Mutants of a minibinder against ATP synthase subunit delta

The target was ATP synthase subunit delta from Mycoplasmatota.

Target sequence: MENNSNILVYADSMLELAQEMDKVREFQEQFFHIENVLIHNPSLFTFLKSHMNSKTQRHEILDSVFTKKVSEPVLNFLKILIDKNLIFYWEKIFKRFTKNADEISKIARGIIYSGFPMHTSQINKIVNLLAQKLNKNIIVEHRIDKNLLAGIKIVIDNHIFENSVASLLNQIKSDILK

Starting binder sequence: LYGIKAENGNLSLSDQVEILEALVEIFEDTLEELEEAGSDDPEIIELMRGIRLLIRVFKASIAAA

Modelled complex:
Amino acid sequence: MENNSNILVYADSMLELAQEMDKVREFQEQFFHIENVLIHNPSLFTFLKSHMNSKTQRHEILDSVFTKKVSEPVLNFLKILIDKNLIFYWEKIFKRFTKNADEISKIARGIIYSGFPMHTSQINKIVNLLAQKLNKNIIVEHRIDKNLLAGIKIVIDNHIFENSVASLLNQIKSDILK
Amino acid sequence: LYGIKAENGNLSLSDQVEILEALVEIFEDTLEELEEAGSDDPEIIELMRGIRLLIRVFKASIAAA
Repeated sequence: MENNSNILVYADSMLELAQEMDKVREFQEQFFHIENVLIHNPSLFTFLKSHMNSKTQRHEILDSVFTKKVSEPVLNFLKILIDKNLIFYWEKIFKRFTKNADEISKIARGIIYSGFPMHTSQINKIVNLLAQKLNKNIIVEHRIDKNLLAGIKIVIDNHIFENSVASLLNQIKSDILK
Repeated sequence: LYGIKAENGNLSLSDQVEILEALVEIFEDTLEELEEAGSDDPEIIELMRGIRLLIRVFKASIAAA
């Protein structure tokens, strides 16, 4: 069944509310916070998903965990998901909301891999150039990947730029075998 | 361009060249730092050799574009 579209309406409704309140970025940060808490605390997520726990009990734990961490509309949204028995679909709702929030905010997310340590100024140089070329706000994470040997690999949205000894050797090898 | 892999991108060739030029500057800065450190570590020596190769090839590719 193709991702029950009725469930995704809840994500779209929250994005619409965030837009009306001019708080898209704030709500998105809070959605990432909730996701991070649930991933790192699987027993909490299991508790929230279990119908063996009353709706009142699940609401109380949400208050305990997220009060002063997320805004009241976002906390109420989680409670609605519990009341509607939709908390099981949190991951789909989270992915839908954050993807569409990024599109509205012109945000591109990615990873810069290198075979060597990079200074923040070097990362910022790449980020600033790509922001201009893609006409987007760029948010990246830097990771070391020794398999690159020498070079840099940039994965942002639909773009992959790999400038490494490994990719150069693969191109030369491919050219010889033609 | 040689040594550039772009998939599903909307970037023009000139945009890709500009990105490669910025990467070459980063390679040159990194190489200078490694040379000043003067490491005997074989992994660092091989890294420096790879960076020198990439700089040469990419500069030639940029000039040809």

All structures and binding outcomes described here were predicted by computation, and none was measured experimentally.

The first mutant put tyrosine in place of Asp15 in the binder's first helix, and computed binding went down. The aspartate had formed a salt bridge with the target's Lys133, which a neutral ring could not replace. That was a likely cause, although the mutant could not be placed reliably on the target.

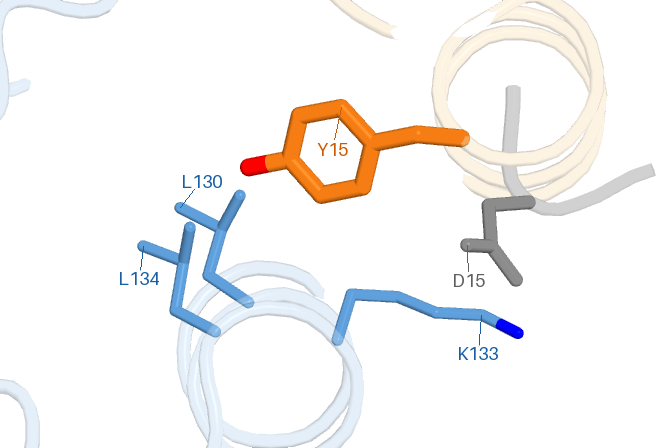
Tyrosine (orange) in place of binder Asp15 (gray), with target Leu130, Lys133 and Leu134 in blue. Each close-up shows one of several predicted models, with close polar atoms joined by dashes; only those that persist from model to model count as bonds in the text.

Glutamate in place of Ala6, alanine in place of Glu33 and asparagine in place of Leu47 were together predicted to weaken binding greatly. Glu33 had hydrogen-bonded to target His119, and Leu47, in the second helix, had rested against target Phe116 and Ala150. No dependable pose emerged, and any of the three mutations could have contributed.

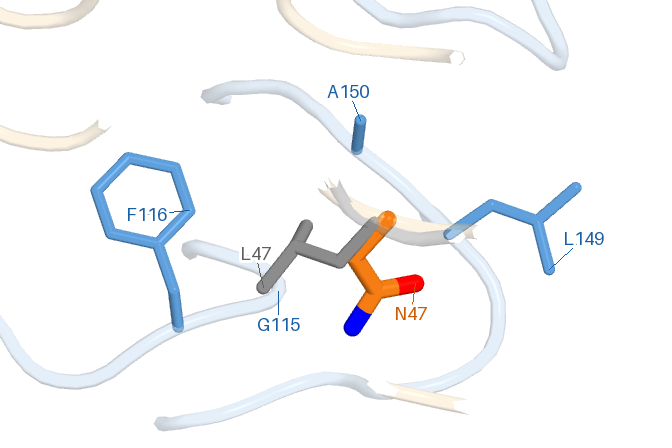
Asparagine in place of Leu47, overlaid on the earlier pose, with target Phe116, Leu149 and Ala150.

With glutamate in place of Leu11, computed binding fell. This loop leucine had lain against the target's Phe161. The new pose was uncertain, but a carboxylate was probably a poor partner for that aromatic surface.

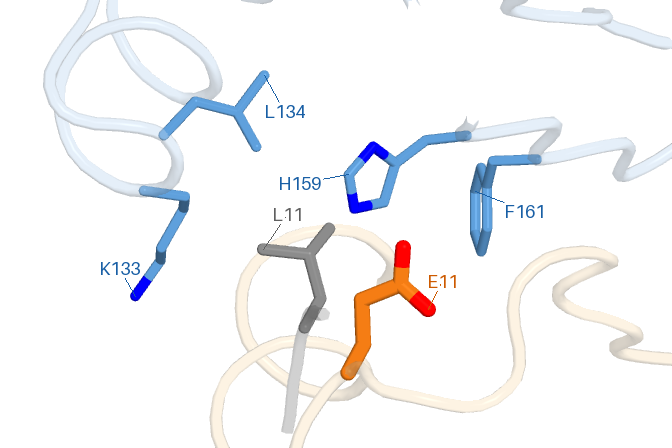
Glutamate in place of Leu11, with target Lys133, Leu134, His159 and Phe161.

Valine in place of Asp15 and glutamate in place of Leu20 also lowered computed binding. Leu20 had only grazed target Asn163, whereas Asp15 had supplied a charge to target Lys133. Losing that charge again was a plausible cause, though the complex was too uncertain to tell.

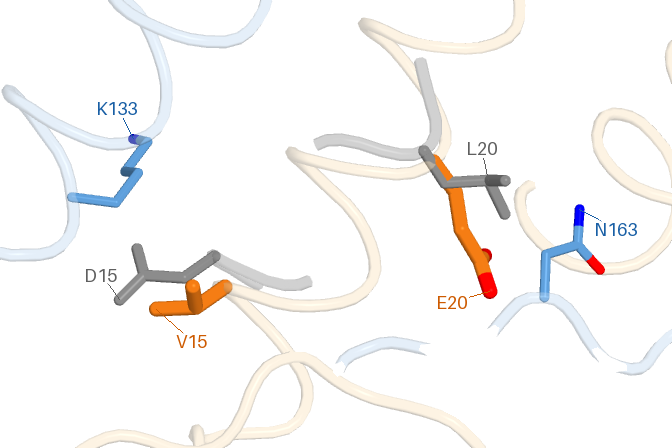
Valine in place of Asp15 and glutamate in place of Leu20, with target Lys133 and Asn163.

A mutant with glycine in place of Asp15, isoleucine in place of Leu20 and glutamate in place of Leu53 sent computed binding sharply down. It had no trustworthy pose. Glycine may have loosened the helix as well as removing the salt bridge, and the glutamate put a charge where leucine had met the target's Leu168.

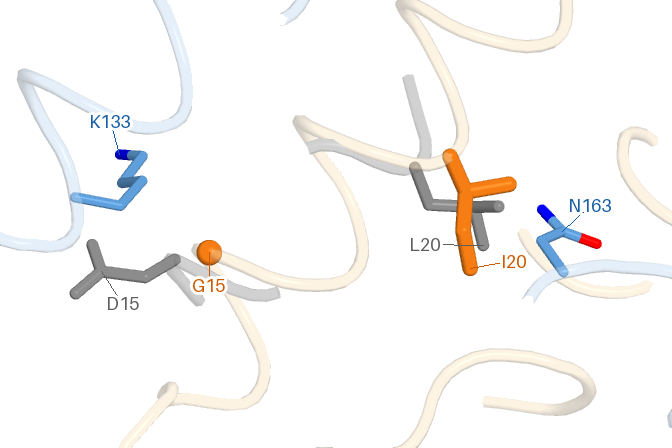
Glycine in place of Asp15 and isoleucine in place of Leu20, with target Lys133 and Asn163.

Serine in place of Glu7, aspartate in place of Ile19 and tryptophan in place of Leu53 were predicted to weaken binding severely. Ile19 had sat among target Leu129, Leu130 and Phe161, where burying a charge would presumably be costly. The pose was again unresolved, and the three effects could not be separated.

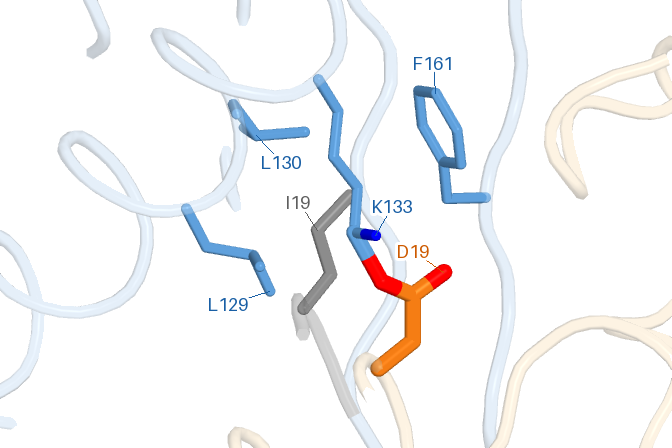
Aspartate in place of Ile19, with target Leu129, Leu130 and Phe161.

With lysine in place of Glu7 and threonine in place of Gly9, computed binding went up. Both original residues had hardly reached the target. Now Lys7, in the binder's short strand, paired backbone to backbone with target Ile160, and Thr9, in the following loop, hydrogen-bonded to target His159. The binder's Ile26 also gained contacts with target Phe116 and Met118. The pair may have helped seat the strand along the target's own, and this mutant replaced the starting design as the running best.

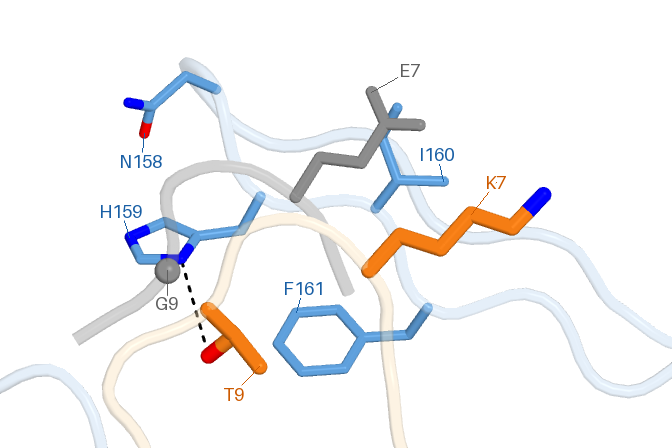
Lysine in place of Glu7 and threonine in place of Gly9, with target Asn158 through Phe161.

On that background, tyrosine in place of Leu23 was predicted to weaken binding. The ring kept this first-helix position's contacts with target Ile126, Ile152 and Asn163, reached target Ile154 and added a hydrogen bond to the asparagine. However, the binder's Leu11 and Phe27 lost target Leu134 and Gly151, respectively, suggesting that the extra bulk disturbed the fit elsewhere.

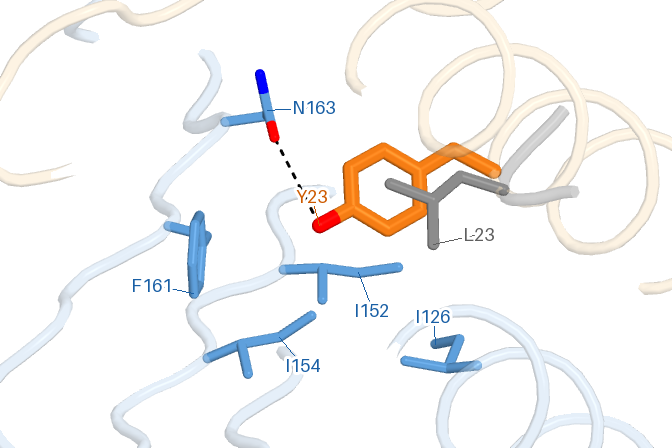
Tyrosine in place of Leu23, with target Ile126, Ile152, Ile154 and Asn163.

Tryptophan in place of Leu23, paired with tyrosine in place of Leu54, drove computed binding far down. The tryptophan touched more of the target, and the tyrosine hydrogen-bonded to the backbone of target Ser164 and Val165, but the binder's Tyr2, Ile26 and Phe27 each lost a contact. Large rings again seemed to gain locally at the expense of the wider interface.

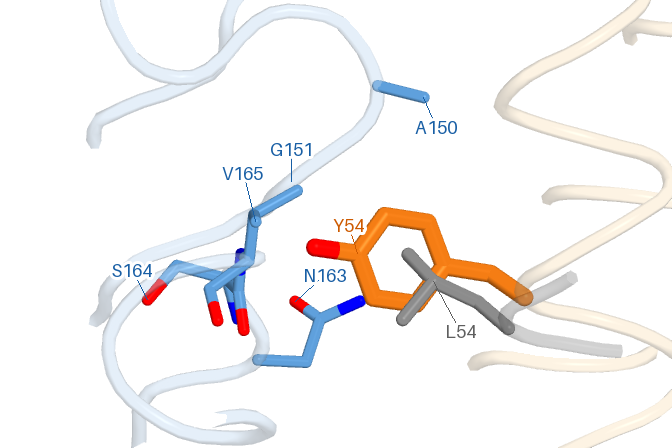
Tyrosine in place of Leu54, with target Ala150, Asn163, Ser164 and Val165.

Aspartate in place of Ala22 caused a large drop in computed binding. The first-helix alanine had just brushed target Lys125 and Leu129. Aspartate pressed against both, while the binder's Leu11 came away from target Phe161. Despite the nearby lysine, a charge beside leucine was probably unfavorable, and aspartate is also a poorer helix former.

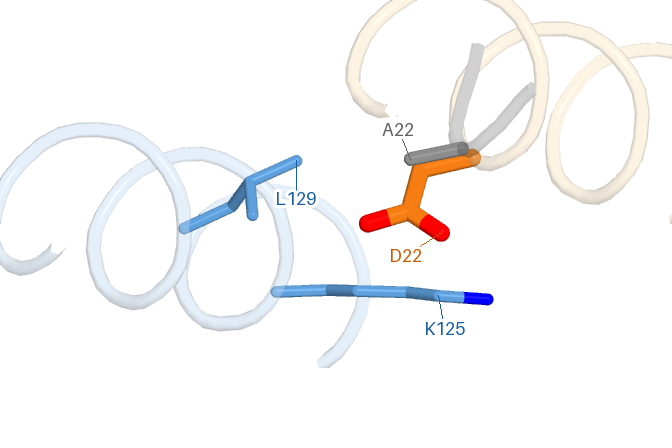
Aspartate in place of Ala22, with target Lys125 and Leu129.

Valine in place of Asn8 was predicted to weaken binding markedly. The loop asparagine had touched target Asn158 and made a backbone hydrogen bond to target His159. Valine leaned on target His159 and Phe161 without that bond, and Lys7 lost its pairing with target Ile160. A branched side chain may have resisted the turn that asparagine allowed.

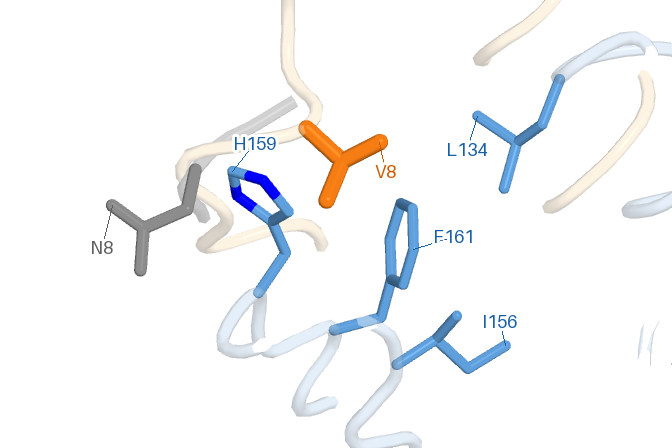
Valine in place of Asn8, with the old binder overlaid on the new pose, beside target His159 and Phe161.

Next came phenylalanine in place of Ile4, tyrosine in place of Phe27 and glutamate in place of Asp29, and computed binding rose. Ile4 had made no lasting contact, but Phe4 reached from its loop to target Phe161. In the first helix, Tyr27 kept the ring's contacts with target Phe116 and Ile152 and added hydrogen bonds to target Asn163 and the Ala150 backbone. Asp29 had scarcely reached target Gln122, whereas the longer Glu29 hydrogen-bonded to it and formed a salt bridge with target Lys125. The binder's Lys5 also paired with the backbone of target Glu162. No single mutation could be credited, and all three entered the running best.

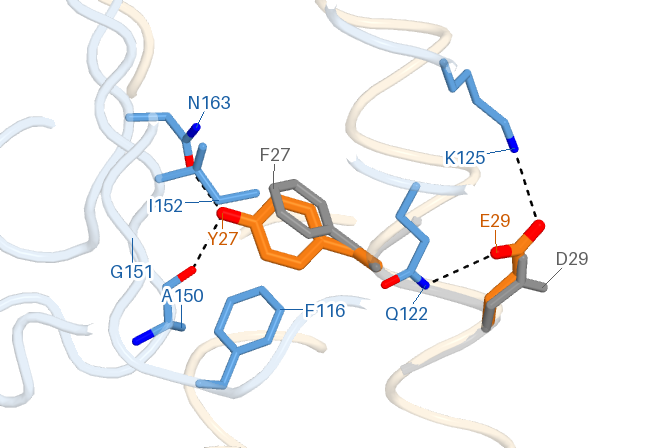
Tyrosine in place of Phe27 and glutamate in place of Asp29, with target Phe116, Gln122, Lys125, Ala150 and Asn163.

Tyrosine in place of Phe4 and valine in place of Ile19 left computed binding about the same. The new ring still lay on target Phe161, while the shorter valine kept only target Leu129 of isoleucine's three partners. These conservative changes appeared to be tolerated together, but were not kept.

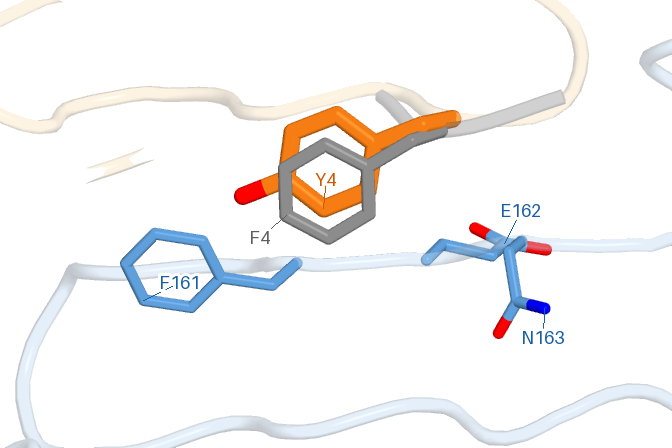
Tyrosine in place of Phe4, with target Phe161, Glu162 and Asn163.

Leucine in place of Ile51 was predicted to strengthen binding. From the second helix, isoleucine had only skimmed target Ala150, whereas leucine settled against both it and target Phe116. Moving the branch farther from the backbone apparently filled this hydrophobic patch better. Elsewhere, the backbone of the binder's Gly3 traded a hydrogen bond with target Ser164 for bonds to target Asn163 and Ser167, and Tyr27 lost its bond to target Ala150. This mutant became the running best.

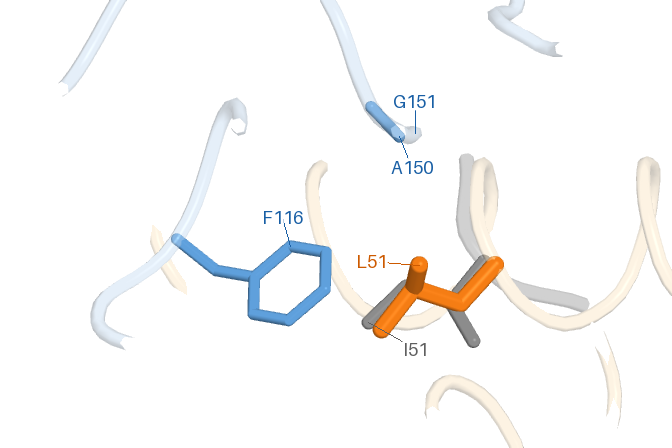
Leucine in place of Ile51, with target Phe116, Ala150 and Gly151.

With proline in place of Asp15, computed binding dropped steeply. Proline made no stable contact, so the salt bridge to target Lys133 disappeared, and the binder's Gly3 lost its hydrogen bonds too. The missing charge fitted the earlier results at this position, and proline may also have distorted the helix.

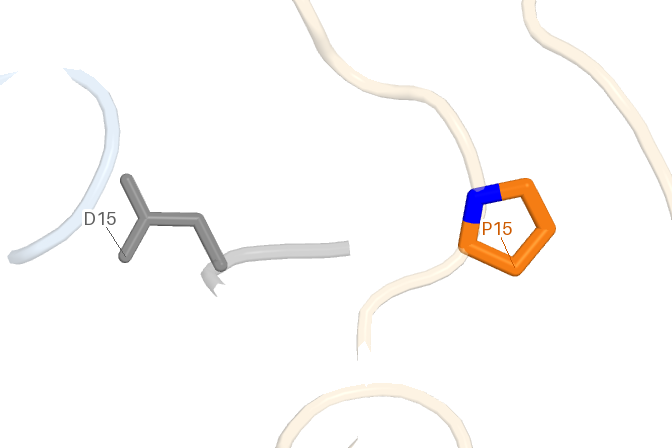
Proline in place of Asp15, with the old binder overlaid on the new pose.

Threonine in place of Gly3, isoleucine in place of Ala6 and glutamine in place of Leu20 brought computed binding down. Ile6 still touched target Phe161, but Gln20 largely withdrew from target Asn163, and Thr3 made none of glycine's backbone bonds to target Asn163, Ser167 and Gln171. A side chain there may have held the loop away, though this was not tested alone.

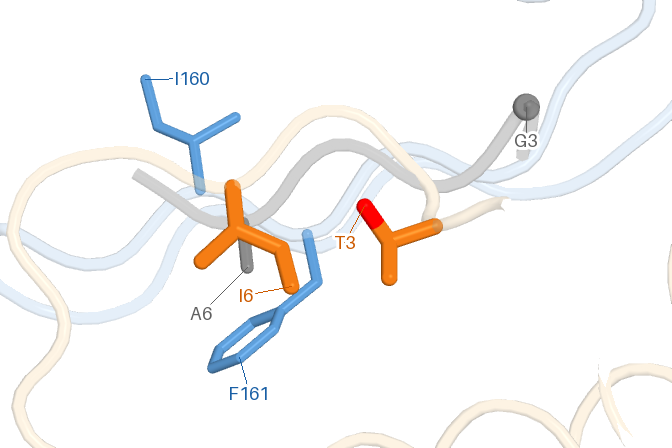
Threonine in place of Gly3 and isoleucine in place of Ala6, with the old binder overlaid on the new pose, beside target Ile160 and Phe161.

Tyrosine in place of Leu11, serine in place of Leu20 and leucine in place of Ile26 were predicted to weaken binding substantially. Leu11 had nestled among target Lys133, Leu134 and Phe161, but tyrosine made only glancing contacts. Ser20 fell short of target Asn163, and Leu26 lost target Met118 and Ile126. Poorer packing at any or all of these sites could have explained the result.

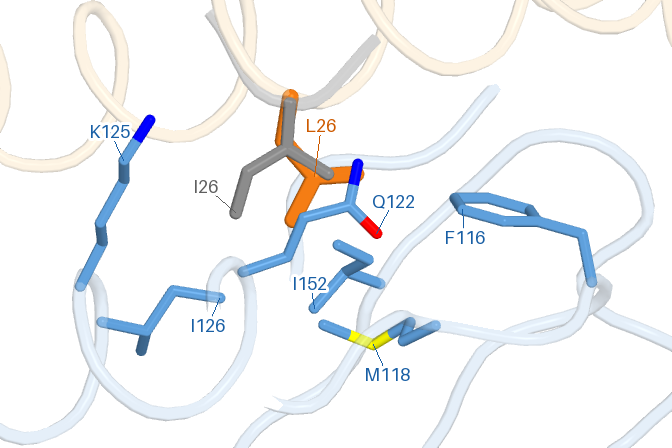
Leucine in place of Ile26, with target Phe116, Met118, Gln122, Ile126 and Ile152.

With threonine in place of Ala22 and aspartate in place of both Glu36 and Glu43, computed binding was essentially unchanged. Thr22 touched target Lys125, while the binder's Glu25 lost its salt bridge to that lysine, perhaps an even trade. The two shortened acidic residues had little or no contact before or after. The running best stayed as it was.

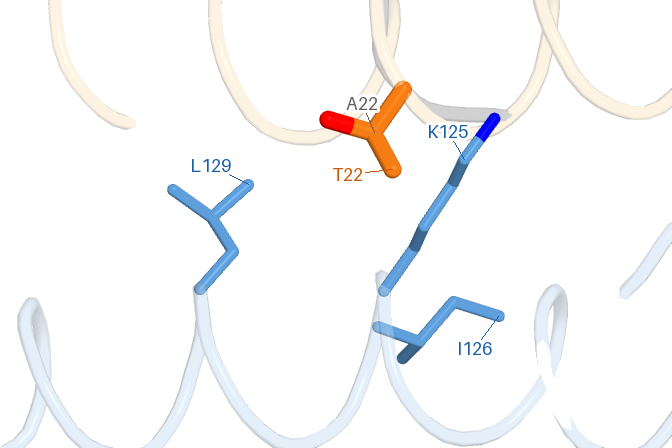
Threonine in place of Ala22, with target Lys125, Ile126 and Leu129.

The best design overall carried Phe4, Lys7, Thr9, Tyr27, Glu29 and Leu51. Its interface was modelled with confidence, and its computed binding was far above that of the start.

Final binder sequence: LYGFKAKNTNLSLSDQVEILEALVEIYEETLEELEEAGSDDPEIIELMRGLRLLIRVFKASIAAA

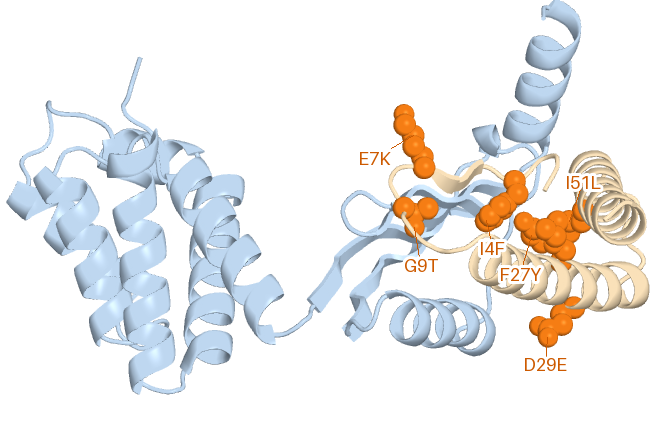
The final complex, with the target in pale blue, the binder in pale orange and side chains that differ from the start as orange spheres.

The predictions favored a binder that laid a short strand along the target's Ile160 to Glu162, paired through the backbones of binder residues 5 and 7. Around that strand, the preferred designs had glycine at 3, an aromatic ring at 4, asparagine at 8, threonine at 9 and leucine at 11.

On the binder's helices, the predictions favored aliphatic side chains at 19, 20, 23, 26, 47, 51, 53 and 54, covering a surface that included target Phe116, Ile126, Ala150, Ile152, Phe161 and Leu168. Leucine was preferred to isoleucine at 51, and tyrosine at 27 offered both packing and hydrogen bonds. Along the edge, the binder's acidic residues met the target's lysines: Asp15 and Glu18 paired with Lys133, and Glu25 and Glu29 with Lys125. The predictions argued against replacing Asp15 or Asn8, putting a large ring at 23, or introducing a negative charge at 11 or 22. Charged or polar residues at 19, 20, 47 and 53 also looked unfavorable, although these were tried only alongside other mutations.